Student: The target is thioredoxin from Candidatus Hadarchaeia: MKKVEVFGHGCSKCEFIAKRIMDVLEELNIEGKVEKITEDSKIIERGIILTPAVVVDGVLKCEGRIPTRDEIKNWLR

The starting minibinder is: GPPKYPYRIKIIKVKKDENGNEVREVVKTIYGQTKNGPRPPIRTKKDAEEVLEQLEAQADKFPNYEFELEEVKQ

Modelled complex:
Amino acid sequence: MKKVEVFGHGCSKCEFIAKRIMDVLEELNIEGKVEKITEDSKIIERGIILTPAVVVDGVLKCEGRIPTRDEIKNWLR
Amino acid sequence: GPPKYPYRIKIIKVKKDENGNEVREVVKTIYGQTKNGPRPPIRTKKDAEEVLEQLEAQADKFPNYEFELEEVKQ
């Protein structure tokens, strides 16, 4: 089961990213959970410098931008 | 020899104990390179200063946190 965390301040970019990740999980038939994390303390204590950010299975994959579908596919495979 | 990544950014949570004394706790250290991560490596002091500047620009969002640049020497 993949565990995906989307860090951000609750903006439309964070919602868009979470939806895109859910769509890719469904497309690839991969079991996974997507959690949105908006608490400032959790963002900074994770070492996130730029939001939005995506963490897959505890590994930071991007920050400060919206990932493409192809990037997400590569992270989830 | 000197460490490969001698420049580190400490993220410090500042809180008070039951007696009202200030307590400082390092809750995260940013340094080096996360394997396959999005962030460029922090190799030089200038690299670390750029990260510190990005954090300080957001300091208003994190009033109970401080950021310190540390150089680790051998």

Tutor: All structures and binding outcomes here are computed predictions, not laboratory measurements.

Student: The first design is K13N+Q54G+Q58M+K61Q. Binder K13 forms a salt bridge with target E45, Q54 and Q58 meet target I49, and binder K61 touches target H9. What happens?

Tutor: This is predicted to diminish binding sharply, leaving no reliable bound arrangement. Losing the salt bridge or Q58's backbone hydrogen bond could contribute, but the mutations cannot be separated. The starting design remains the current lead.

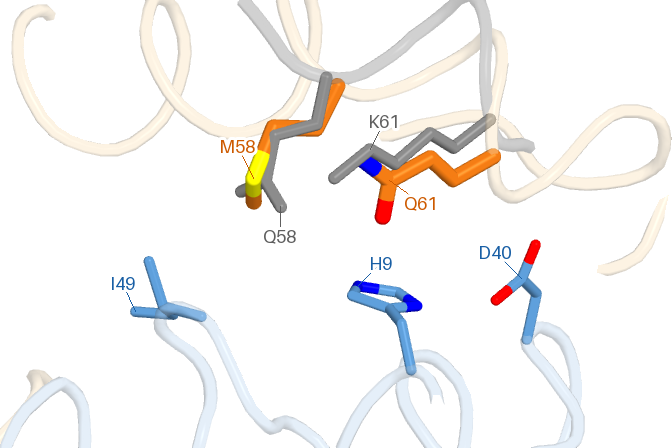
K61Q and Q58M laid onto the earlier pose near target H9, D40 and I49, with old side chains gray, new ones orange and target residues blue. Each close-up shows one of several predicted models, with close polar atoms joined by dashes; the text counts only contacts that most of the models share.

Student: What about K28F+T34E? The binder's strand residue K28 lies against target R46 and G47, while loop residue T34 has no stable contact.

Tutor: The pair is predicted to boost binding and becomes the current lead. F28 covers the same residues without putting a positive charge beside R46, and E34 grazes target L60. Relieving repulsion is a plausible reason, though neither mutation is isolated.

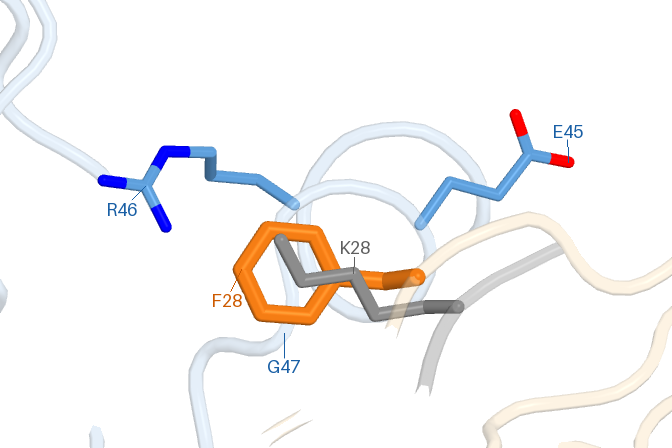
K28F with target E45, R46 and G47.

Student: Next is F62Y, in a binder loop that rests on target D40 and I44.

Tutor: It is predicted to boost binding, so it joins the current lead. Y62 keeps those contacts and also packs against and hydrogen-bonds to target H9. The added hydroxyl probably supplies a polar anchor while the ring stays on I44.

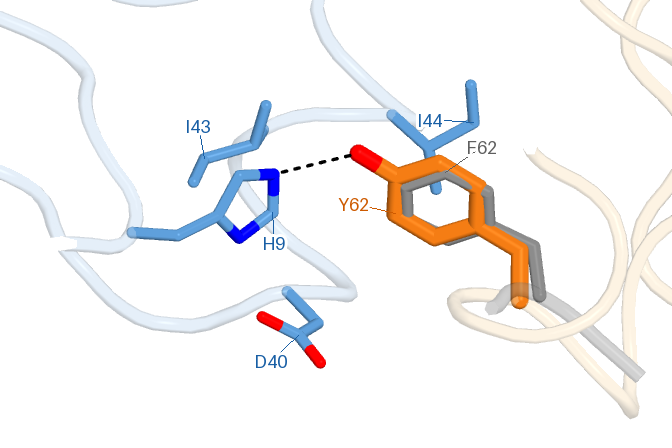
F62Y with target H9, D40, I43 and I44.

Student: And E56L, at a binder helix position with no lasting target contact?

Tutor: Predicted binding is essentially unchanged, and the mutation is not kept. Leucine makes no lasting contact either.

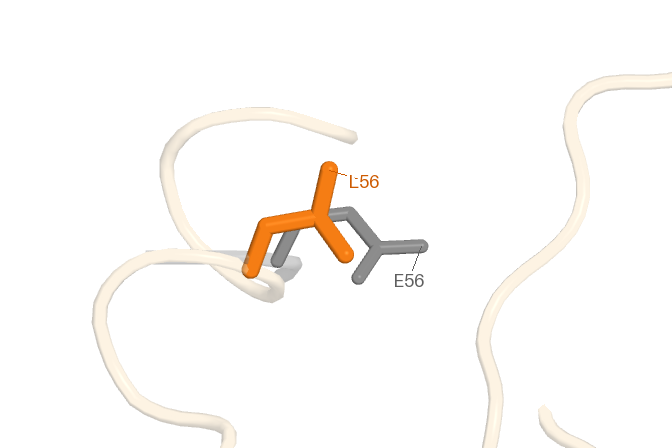
E56L, with no target residue close enough to draw.

Student: How does F28G+E34L+Y62L+F67V fare? Binder F28 covers target E45, R46 and G47, Y62 meets H9, D40 and I44, F67 sits on I44, and E34 has no steady partner.

Tutor: The set is predicted to diminish binding greatly. L34 reaches target L60, but G28 and V67 only skim the target, and L62 retains just D40. Removing these aromatic rings likely strips away too much packing.

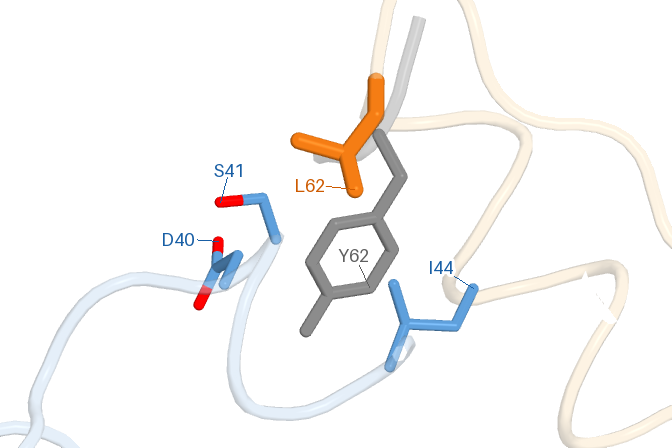
Y62L with target D40, S41 and I44, the old binder laid onto the new pose.

Student: What does I11Y do? This binder strand residue touches target I44 and G47.

Tutor: It is predicted to diminish binding substantially. Y11 actually adds hydrogen bonds to the backbone of target G47 and I48, while binder F28 loses E45. The contacts don't readily explain the drop, though the larger ring may fit poorly.

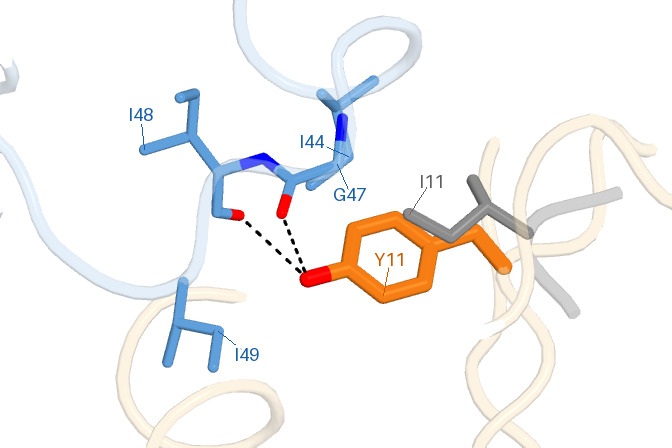
I11Y with target I44, G47, I48 and I49.

Student: Then Y62H, replacing the binder tyrosine that meets target H9, D40 and I44?

Tutor: Histidine is predicted to diminish binding. It keeps only I44, presumably because the shorter side chain cannot span the patch to H9.

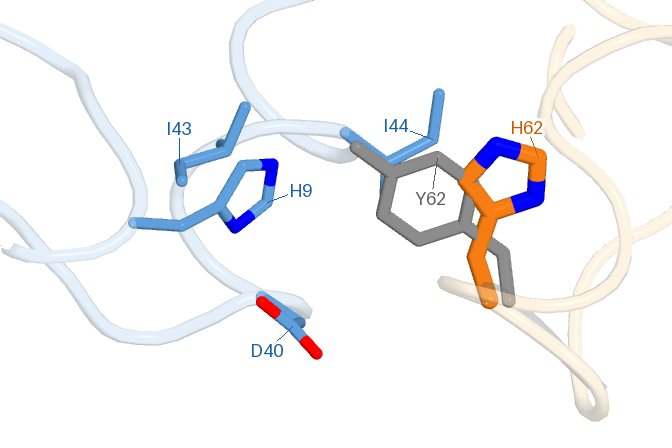
Y62H with target H9, D40, I43 and I44.

Student: What about G32E, in a binder loop without a regular target contact?

Tutor: The prediction hardly moves. E32 finds no regular partner, and the current lead stands.

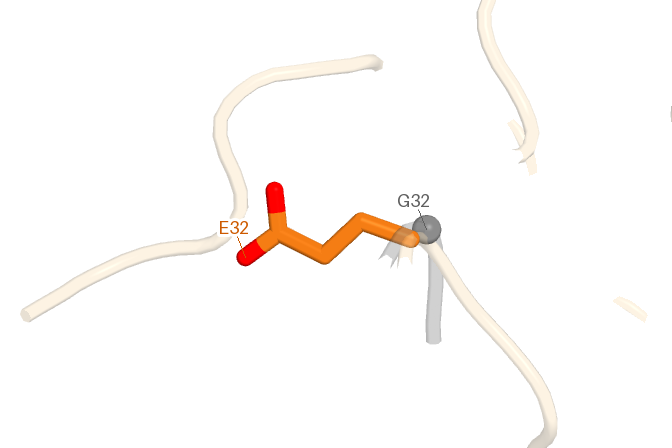
G32E, with no target residue within drawing range.

Student: Next comes E34R+N36M+V51L+Q58G. Binder E34 has no steady partner, N36 grazes target L60, V51 grazes I49, and Q58 hydrogen-bonds to the I49 backbone.

Tutor: Together they are predicted to diminish binding. R34 brushes target L60, M36 meets V59 and L51 packs against I49. However, G58 loses the hydrogen bond and binder Q54 leaves I49, which may outweigh the added packing.

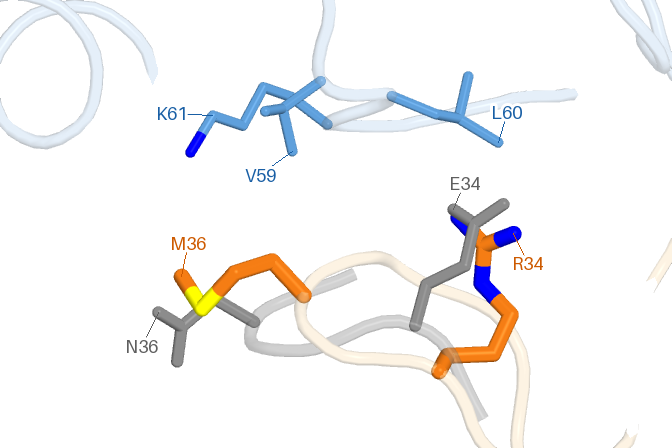
N36M and E34R with target V59, L60 and K61.

Student: And N36M alone, where the binder's asparagine brushes target L60?

Tutor: Predicted binding stays about level, so it is not adopted. M36 only skims target V59. This suggests the previous loss involved the other mutations.

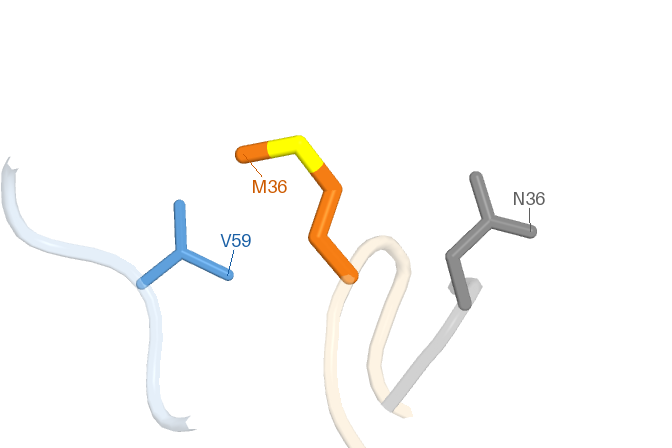
N36M with target V59, the old binder laid onto the new pose.

Student: How about E34N+P38V? Binder E34 lacks a steady partner, and P38 lies along the target strand at L60, K61 and C62.

Tutor: There is little predicted difference, and the current lead holds. Neither new residue makes a lasting contact, so the proline's packing appears dispensable.

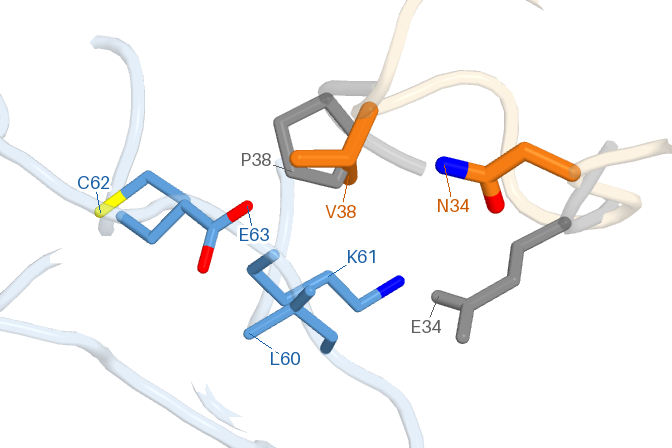
P38V and E34N with target L60, K61, C62 and E63.

Student: What follows from G32L+Y62F? Binder G32 has no stable contact, while Y62 hydrogen-bonds to target H9 and rests on D40 and I44.

Tutor: These are predicted to diminish binding steeply. L32 gains no steady contact, and F62 keeps D40 and I44 but loses H9. That fits the earlier benefit of the hydroxyl, although leucine could also disturb its loop.

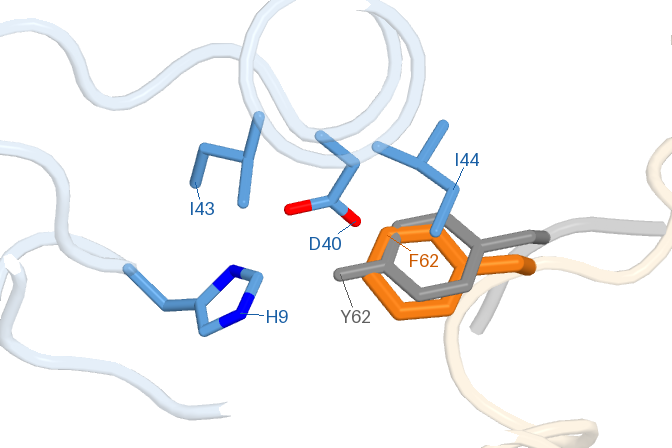
Y62F with target H9, D40, I43 and I44.

Student: Now R39V+Q58L. The binder's loop residue R39 forms a salt bridge with target E63, hydrogen-bonds to the G47 backbone and touches I49 and L60. Q58 bonds to the I49 backbone.

Tutor: The combination is predicted to diminish binding heavily. V39 keeps only L60, and L58 merely brushes target I44, I48 and I49. Neither hydrophobic side chain can replace the polar bonds, a likely cause, and packing is lost elsewhere too.

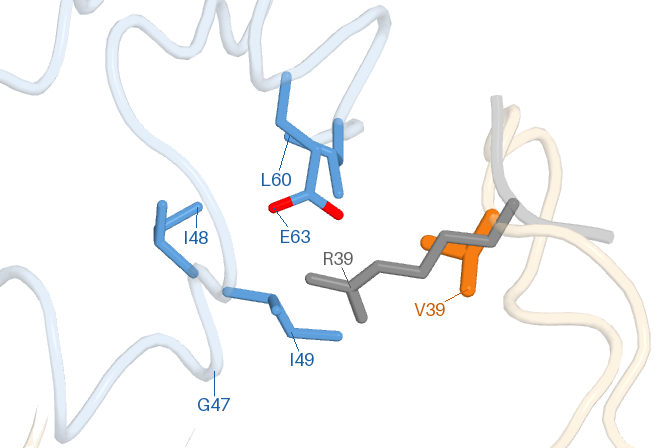
R39V with target G47, I48, I49, L60 and E63.

Student: What of N36S+P38Y, where binder N36 grazes target L60 and P38 covers target L60, K61 and C62?

Tutor: This design is predicted to diminish binding. Yet S36 hydrogen-bonds to the L60 backbone, and Y38 keeps the proline's contacts while bonding to the backbone of target E63. These contacts don't account for the result.

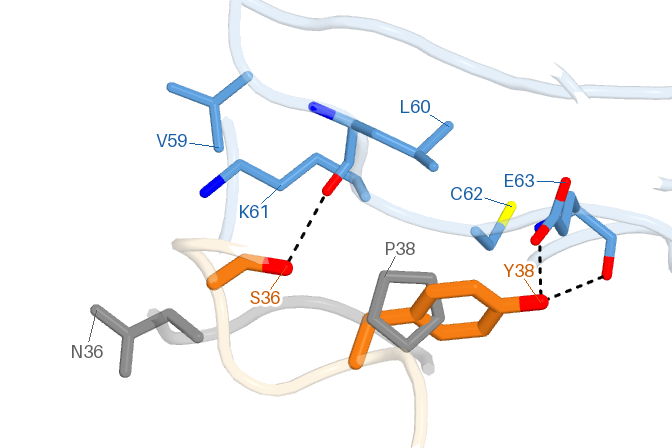
P38Y and N36S with target V59, L60, K61, C62 and E63.

Student: And K35P+R39W? Binder K35 has no lasting contact, while R39 meets target G47, I49, L60 and E63.

Tutor: They are predicted to diminish binding severely. P35 makes no steady contact. W39 touches I49 and hydrogen-bonds to E63, but the salt bridge and G47 bond disappear, and binder Y62 loses target H9. Losing the charge may matter, though proline could also reshape the loop.

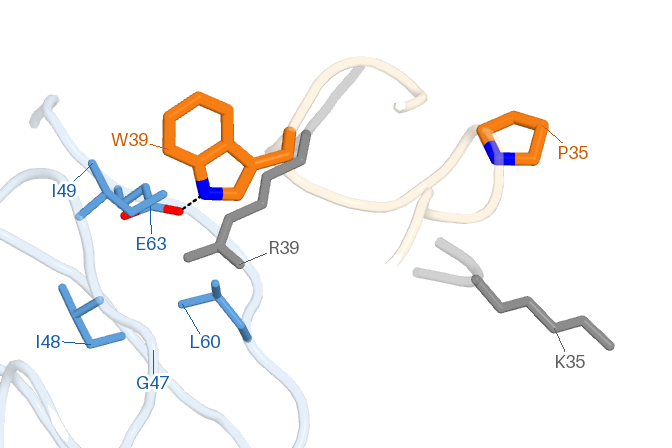
R39W and K35P with target G47, I48, I49, L60 and E63.

Student: What about V27I+G32E+P38I+Q54T? Binder V27 touches target E45, G32 has no steady partner, P38 lies on target L60, K61 and C62, and Q54 touches I49.

Tutor: This set is predicted to boost binding and becomes the current lead. I27 stays on E45, E32 grazes I49, and I38 has no lasting contact. T54 reaches both I49 and L50, while binder V51 packs against I49 and I30 against G47. A closer fit around that target loop may explain the gain, but no single mutation can be credited.

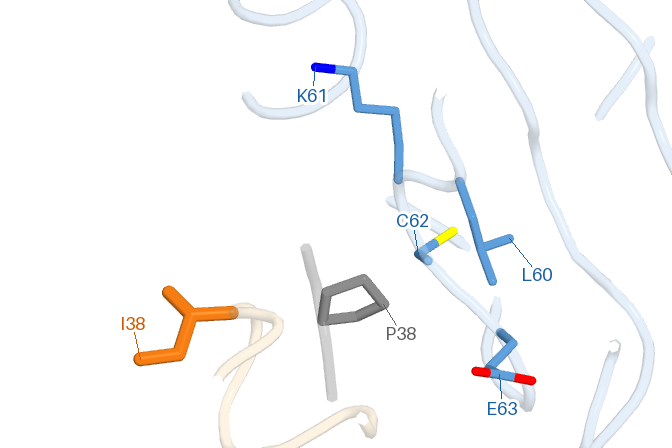
P38I with target L60, K61, C62 and E63.

Student: How does Y65E do? The binder's strand tyrosine lies across target S41, I44 and E45, hydrogen-bonding to E45.

Tutor: It is predicted to diminish binding drastically, and no dependable pose emerges. Glutamate removes the ring and would bring a negative charge near E45, both plausible causes.

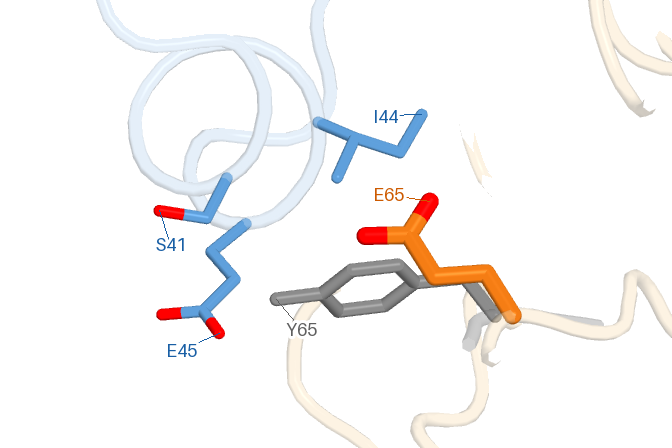
Y65E laid onto the earlier pose, with target S41, I44 and E45.

Student: Which design comes out best overall?

Tutor: The one carrying V27I+K28F+G32E+T34E+P38I+Q54T+F62Y, predicted to bind far better than the start, with a confidently modelled interface. Its sequence is: GPPKYPYRIKIIKVKKDENGNEVREVIFTIYEQEKNGIRPPIRTKKDAEEVLETLEAQADKYPNYEFELEEVKQ

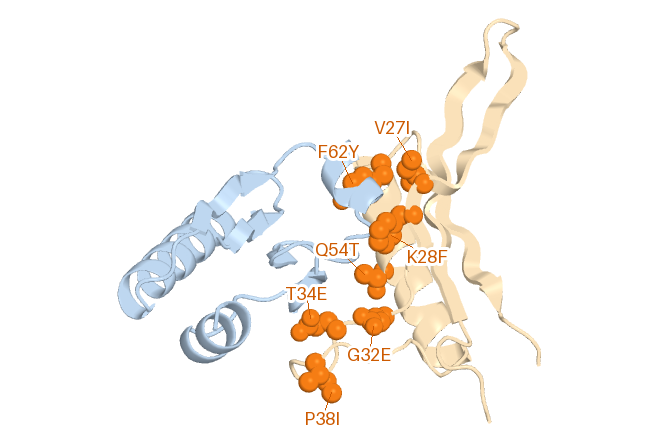
The whole final complex, with the target pale blue, the binder pale orange and side chains that differ from the start as orange spheres.

Student: What does this target want from a binder?

Tutor: The predictions favor hydrophobic and aromatic cover around target I44, from binder I11, Y62, Y65 and F67. Tyrosine suits position 62, where it also bonds to target H9, and position 65, where it bonds to E45. Phenylalanine at binder 28 appears to suit target R46 and G47, while binder I30, V51, T54 and L55 surround target I49.

The favored design also retains polar anchors: binder K13 to target E45, R39 to E63, and Q58 to the I49 backbone, although none was changed alone. Binder E34 pairs with target R65 in the final model, but did little in earlier ones.

The predictions argue against shrinking the aromatics, placing like charges together, putting tyrosine at binder 11, or trading polar anchors for hydrophobic side chains. Binder positions 36, 38 and 56 tolerate some changes, and extra contacts alone do not guarantee better predicted binding.